The surface covered by the binder was a stretch of β-strands, with an adjoining helix and loops, on a bacterial MIP18 family-like domain-containing protein. It offered exposed hydrophobic side chains, including a tryptophan, alongside several acidic ones.

Target sequence: MNQDHHEEPHQESHQESHESDSAVEIRPAGLQAEEGTLEDQIVKAIETCHDPEIPVNIYELGLIYQIKIEESSKVDIEMTLTSPACPVAGTLPVEVEQKVSAVGGVDECIVGVVWDPPWTKDRMTEGAKLQLGMF

Starting minibinder, 72 residues: PAEVLIEFIEYILENEDLSPQVRGVLEYYLPSFRKHGLRSRREFEFFRRFVRGAFGDEYDDELDYLERLLFQ

Modelled complex:
């Protein structure tokens, strides 16, 4: 039977073997990049962006769901927004795009604002939660 | 080329009961598409994911039609 009832088509085992050493993995928020790398510089640029109502940078808020760096130094950022009445919905993604595009070694940055999964407070780092008094 | 996306978003803004969060994200995409057009297929896929997250499969046929128009 099976693989039980798994859809073994698209195991993607062959595609995974193509993830060459030069490709940078998509990283969830909260993972540390190795210091001095392009990824580290991109994360540091994102850390300069803040939600105007929550005094924590957007990386520690967990608004960045994925960062993908292509071989040609094209960067795609998957991000979301905090809340039902987000006052920066029209400006924050633009700020992220501009700041990441300014990183040396980045040729292009496209930010996608996504909804799924919706952001919740549980996505904040522990340090952010402590800073905000959420224990 | 991006005009069809703009018209789609305007339709949603006029015809759906939207949470403030869904409205806010549409109001991010709308000026971006007006200013830049559609910058890549990946950007369209981000938009598609947003629409599916907000509305389920309600607009799948429209999104498929838009994709055909945008990337003939």
């Amino acid at each position: 039977m099976n693989q039980d009832h798994h859809e073994e088509p698209h195991q993607e085992s062959h595609q995974e073997s193509h993830e060459s050493d030069s490709a940078v993995e998509i990283r969830p928020a909260g993972l540390q990049a190795e210091e001095g790398t392009l990824e580290d510089q991109i994360v540091k640029a994102i850390e300069t962006c803040h939600d105007p109502e929550i005094p924590v940078n957007i990386y520690e808020l967990g608004l960045i769901y994925q960062i993908k760096i292509e071989e040609s130094s094209k960067v795609d950022i998957e991000m979301t927004l905090t809340s039902p009445a987000c006052p920066v919905a029209g400006t924050l993604p633009v700020e992220v795009e501009q700041k990441v595009s300014a990183v040396g070694g980045v040729d292009e940055c496209i930010v996608g604002v996504v909804w799924d999964p919706p952001w919740t407070k549980d996505r904040m780092t522990e340090g952010a939660k402590l800073q905000l008094g959420m224990f | 080329p991006a005009e069809v996306l703009i018209e789609f978003i305007e339709y949603i803004l006029e015809n759906e009961d939207l949470s403030p969060q869904v409205r806010g994200v549409l109001e991010y995409y709308l000026p971006s598409f007006r200013k830049h057009g559609l910058r890549s297929r990946r950007e369209f896929e981000f938009f598609r994911r947003f629409v599916r997250g907000a509305f389920g499969d309600e607009y799948d046929d429209e999104l498929d039609y838009l994709e055909r128009l945008l990337f003939q």

Binder helix 2 lay against target P84, P93, V113 and W115, while helix 3 covered the strands bearing target D76, E78 and I110 to V114. All structures and outcomes here came from computation, and no affinity was measured. Each step began from the best design so far.

## Step 1: R42->Y

Binder R42, in helix 3, formed a salt bridge with target D76, close to the like charge of target K68. Its replacement by tyrosine was expected to reduce affinity. The variant could not be placed reliably on the target, but losing the charge pair was a plausible cause.

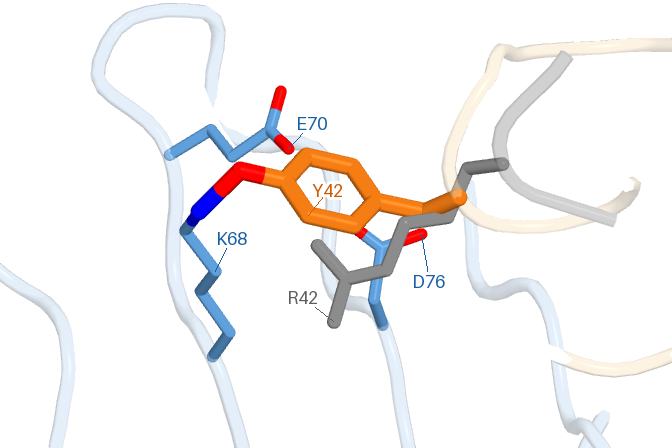
R42->Y is shown with the old side chain in gray, the new one in orange, and target K68, E70 and D76 in blue. These views use one predicted model apiece and draw its polar contacts as dashes; a bond that most other predictions lack is treated as absent in the text.

## Step 2: R42->E and F46->L

This step reversed the charge facing target D76 and shortened binder F46, which rested on target E78, V111 and G112 one helical turn away. The pair was expected to reduce affinity. The new geometry was uncertain, and either repulsion between acids or poorer packing could have been responsible.

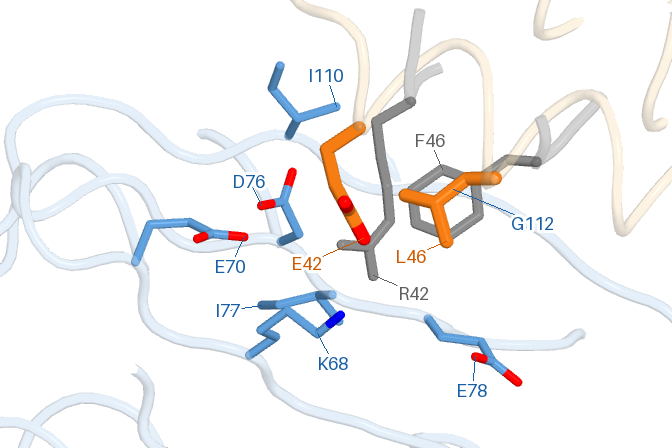
R42->E and F46->L appear with target K68, E70, D76, E78 and G112.

## Step 3: Y28->I

In helix 2, binder Y28 touched target P93 and V113 and hydrogen-bonded to the backbone of target V111. Reduced affinity was predicted with isoleucine. No dependable pose emerged, though a short, branched side chain may have been unable to span the patch covered by the ring.

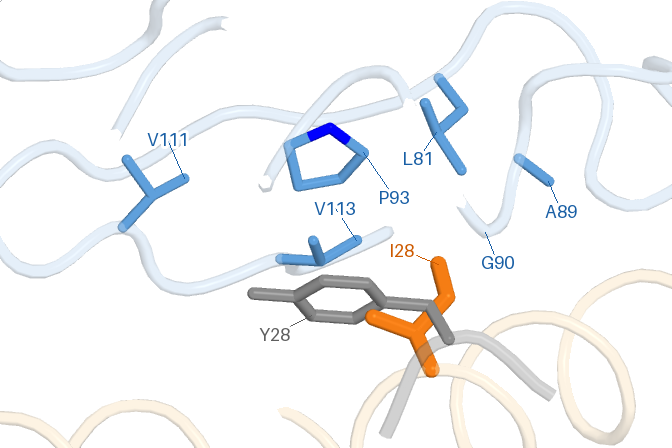
Y28->I is drawn among target A89, G90, P93, V111 and V113.

## Step 4: R39->K

From a binder loop, R39 made a salt bridge with target E97 and leaned on target I110. Lysine kept the charge, yet was expected to reduce affinity. Its contacts were unresolved; perhaps the reach and flat guanidinium group of arginine mattered as well.

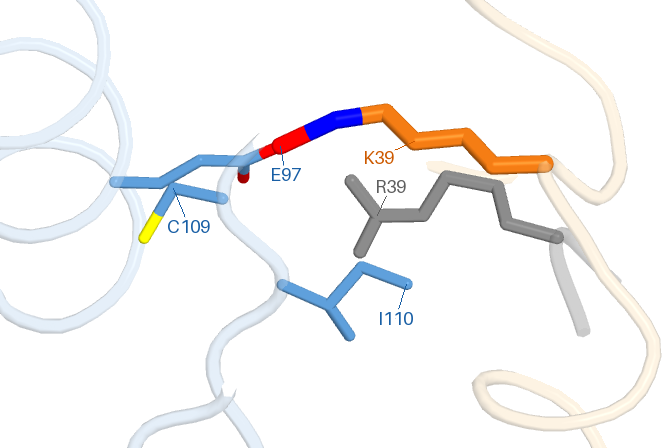
R39->K is shown beside target E97, C109 and I110.

## Step 5: F50->P and A54->L

Both binder positions faced target W115 from helix 3, where F50 packed against it and A54 only grazed it. Together the replacements were expected to reduce affinity, and they gave no trustworthy pose. Proline removed an aromatic ring and probably disturbed the helix, but its effect could not be separated from that of leucine.

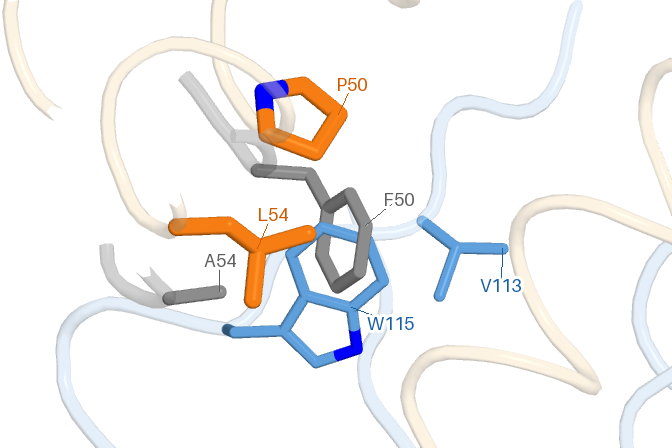
F50->P and A54->L appear with target V113 and W115.

## Step 6: Y28->F

Still working from the starting design, this step removed the hydroxyl of binder Y28, the residue that lay on target P93 and V113 and hydrogen-bonded to V111. The replacement was expected to enhance affinity and was carried forward.

F28 lacked the hydrogen bond but packed against target G90, P93, V94, V111 and V113. Elsewhere, binder Q21 gained a hydrogen bond to the backbone of target S83, and binder F46 reached target D76. A wholly nonpolar ring probably settled more easily into this hydrophobic patch.

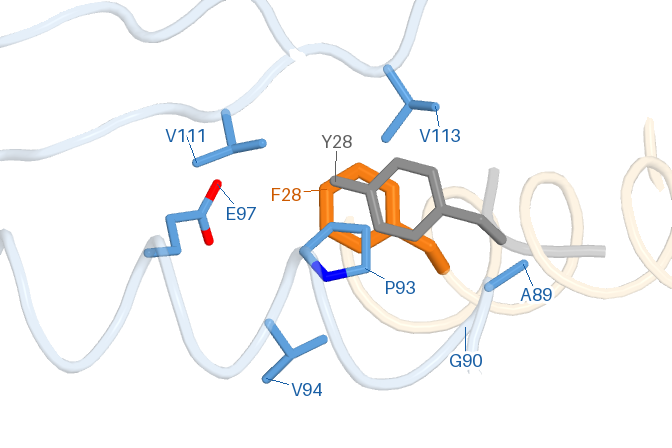
Y28->F is drawn with target G90, P93, V94, V111 and V113.

## Step 7: V25->E

Binder V25, in helix 2, sat against target V113 and W115. Glutamate here was expected to reduce affinity greatly. Although the complex could not be modelled with confidence, the cost of burying a charge among nonpolar groups offered a likely explanation.

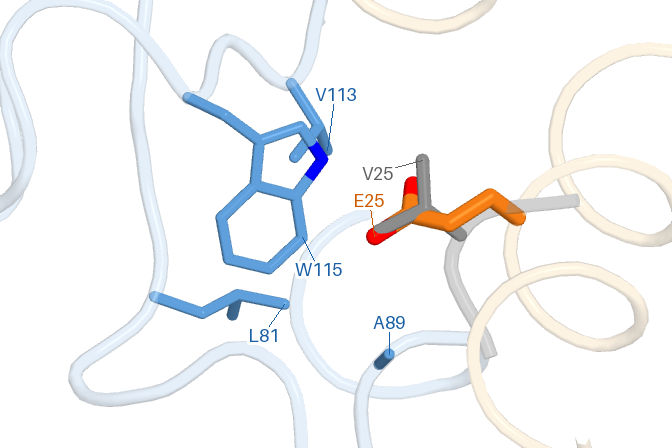
V25->E is shown among target L81, A89, V113 and W115.

## Step 8: A54->E

Binder A54 made only glancing contact with target W115. Exchanging it for glutamate was predicted to reduce affinity. With no reliable pose and so little original contact, the interface did not explain the result.

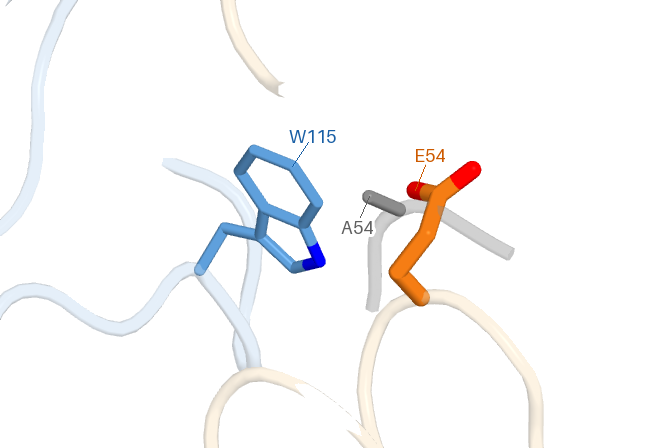
A54->E appears next to target W115.

## Step 9: R49->V

From helix 3, binder R49 formed a salt bridge with target E78, lay along V114 and hydrogen-bonded to the backbone of D116. A large reduction in affinity was expected with valine. The variant's placement was doubtful, but a short nonpolar side chain presumably lost both polar interactions, and valine also suits helices poorly.

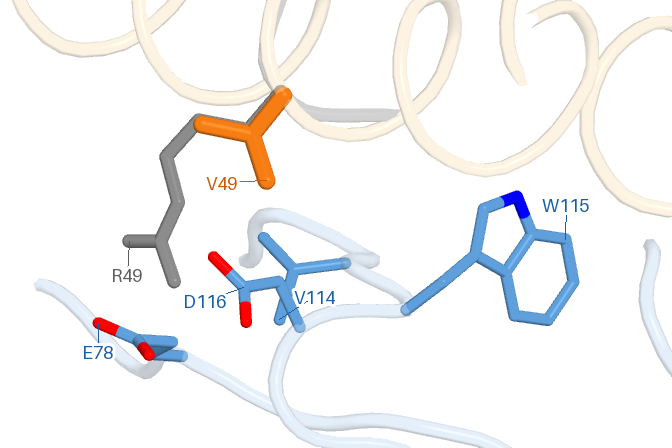
R49->V is overlaid on the earlier design's pose, with target E78, V114, W115 and D116.

## Step 10: V25->F

This replacement put a larger hydrophobic group where binder V25 met target V113 and W115. It was expected to reduce affinity sharply, and no clear binding mode was found. Taken with the glutamate result, this suggested a tight space suited to a small nonpolar residue.

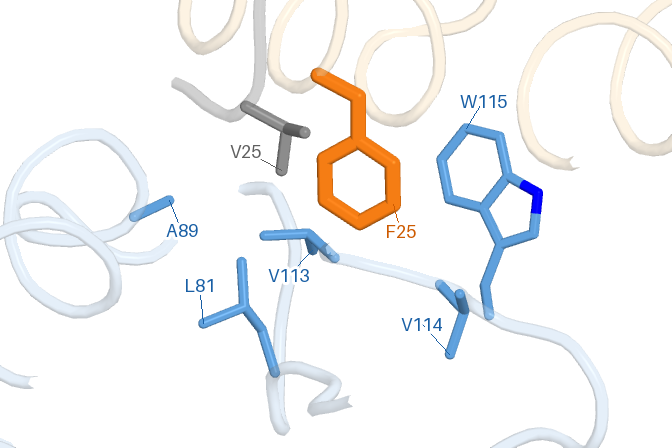
V25->F is drawn with target L81, A89, V113, V114 and W115.

## Step 11: F28->I and F46->V

Binder F28 covered the patch around target P93 and V113, while binder F46 touched target D76, V111 and G112. Trading both rings for branched aliphatic groups was expected to reduce affinity greatly. Lost packing seemed the likely cause, though the pose was uncertain and the damage could not be divided between the two replacements.

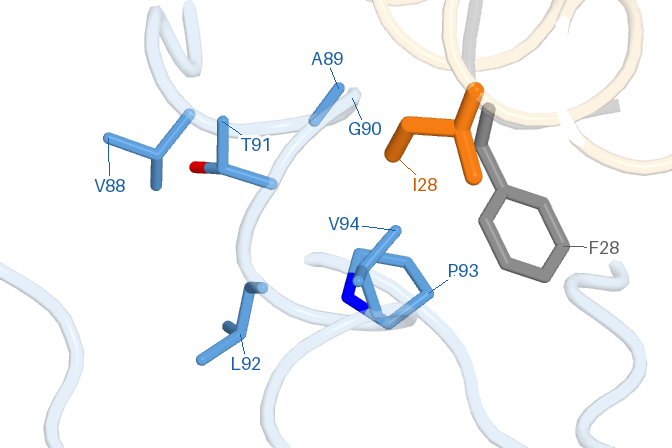
F28->I is superimposed on the earlier design's pose, beside target V88 to V94.

## Step 12: G53->S

Binder G53, in helix 3, scarcely reached target W115. Serine was expected to enhance affinity, and it joined F28 in the best design so far. S53 packed against target W115, and binder V22 regained its contact with the same residue. The small side chain probably filled a gap, and replacing flexible glycine may also have steadied the helix.

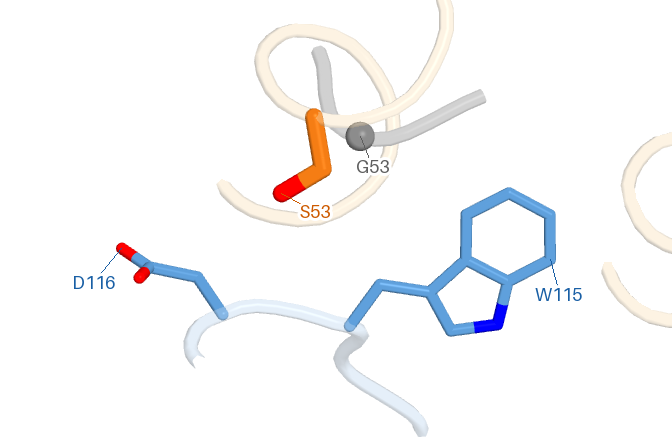
G53->S is shown beside target W115 and D116.

## Step 13: Q21->M

In helix 2, binder Q21 rested against target P84 and W115. The prediction for methionine was reduced affinity. M21 kept both contacts, and its backbone hydrogen-bonded to that of target P84, so the contacts did not account for the decline.

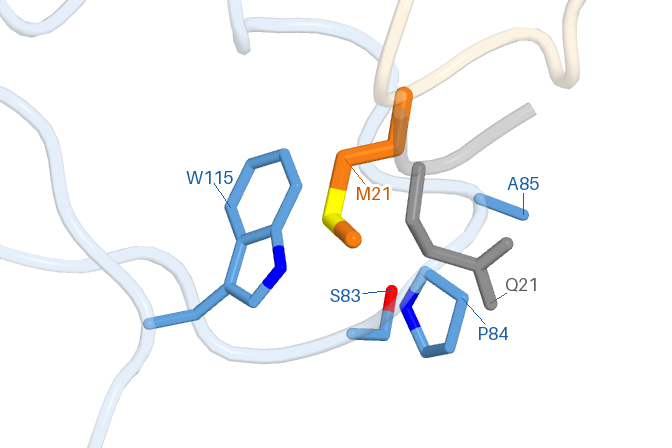
Q21->M appears with target S83, P84, A85 and W115.

## Step 14: E3->Q and F46->W

Binder E3, in helix 1, had no consistent contact with the target, whereas binder F46 now lay on target D76, E78 and G112. The pair was expected to enhance affinity greatly, and both replacements were kept.

W46 spread across target D76, I77, E78, I110, V111, G112 and V114 and hydrogen-bonded to E78. An indole offers a broad face and an NH donor, which seemed well matched to strands with an acidic neighbor. Q3 still made no lasting contact, so tryptophan was the likelier contributor, although neither replacement was tested alone.

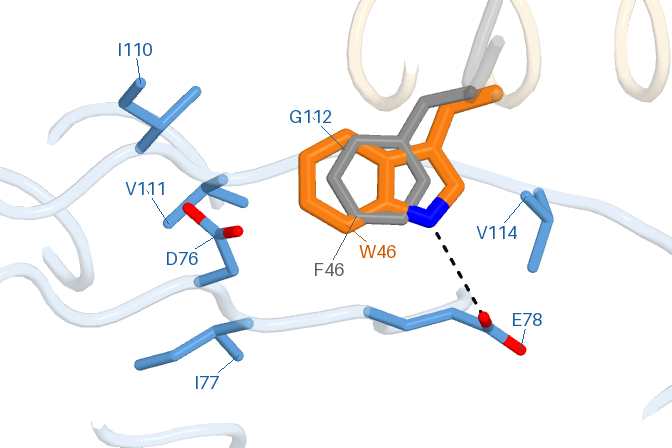
F46->W is drawn against target D76, I77, E78, I110, V111, G112 and V114.

## Step 15: R42->N and S53->F

By now binder R42 formed salt bridges with target E70 and D76 and touched K68, while binder S53 met target W115. These replacements were expected to reduce affinity substantially. No convincing pose was obtained; asparagine may have forfeited the charge pairs, phenylalanine may have crowded the tryptophan, or both.

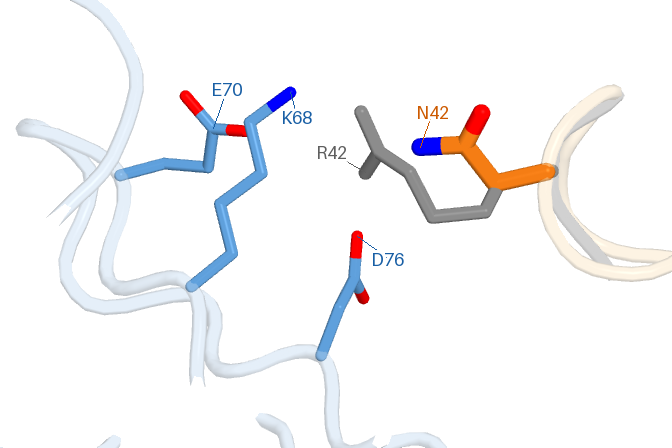
R42->N is laid onto the earlier design's pose, with target K68, E70 and D76.

## Step 16: Q21->Y and W46->Y

Binder Q21 touched target P84 and W115, and binder W46 spanned the strands around target E78 and G112. Tyrosine at both positions was expected to reduce affinity greatly.

Y46 kept a hydrogen bond to target E78 but packed only against E78, G112 and V114. Binder Y21 added contact with target P118 and a hydrogen bond to the W115 backbone. The binder also shifted: its V22, V25 and F28 lost target W115, V113 and P93, respectively, although V25 and F28 found other partners. The new contacts apparently failed to offset the displacement and the smaller ring at position 46, but neither replacement was isolated.

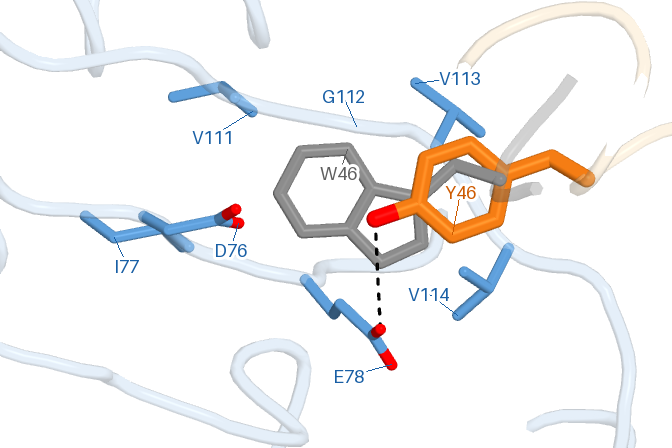
W46->Y is shown with target D76 to E78 and V111 to V114.

## Step 17: A54->G

This replacement removed the methyl group of binder A54, a residue that just brushed target W115. A steep reduction in affinity was predicted, with no well-defined pose. So slight a contact hardly explained it. Since glutamate had also fared worse here, alanine's combination of small size and strong helix preference may have mattered.

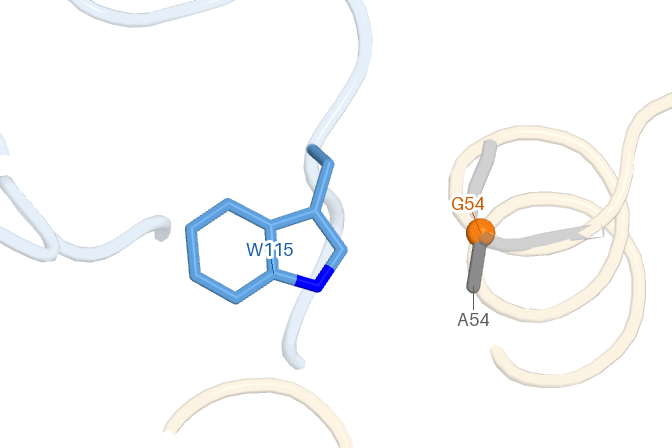
A54->G appears beside target W115.

## The resulting design

The best design overall came from step 14 and carried E3->Q, Y28->F, F46->W and G53->S. Together these were expected to enhance affinity greatly over the start, and the interface was modelled with confidence.

Final sequence: PAQVLIEFIEYILENEDLSPQVRGVLEFYLPSFRKHGLRSRREFEWFRRFVRSAFGDEYDDELDYLERLLFQ

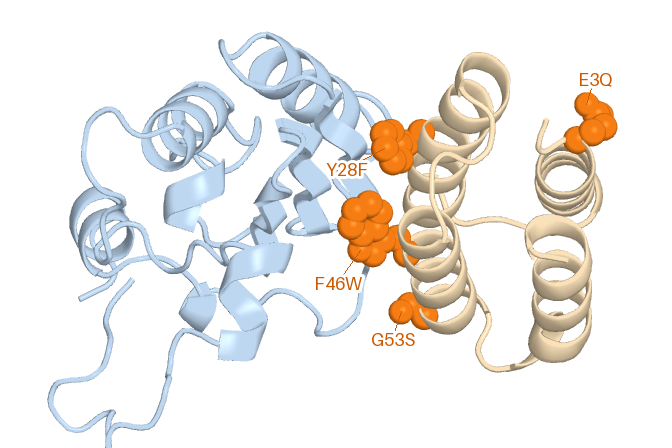
The whole final complex is shown with the target in pale blue, the binder in pale orange and the side chains that differ from the start as orange spheres.

The predictions favored a hydrophobic center built on two binder rings: phenylalanine at 28 against target P93, V94, V111 and V113, and, probably, tryptophan at 46 across the strands, hydrogen-bonded to target E78. Around target W115, they favored small binder residues at V25, S53 and A54, alongside Q21, V22 and F50. At the rim they favored arginines, with binder R39 facing target E97, R42 facing target E70 and D76, and R49 facing target E78 and D116.

The changes to avoid, by these predictions, were replacing those arginines (even with lysine at 39), exchanging the central rings for aliphatic groups, putting charge or bulk at 25, and introducing glycine or probably proline into helix 3. Methionine at 21 and glutamate at 54 were also disfavored, for reasons the contacts left unclear.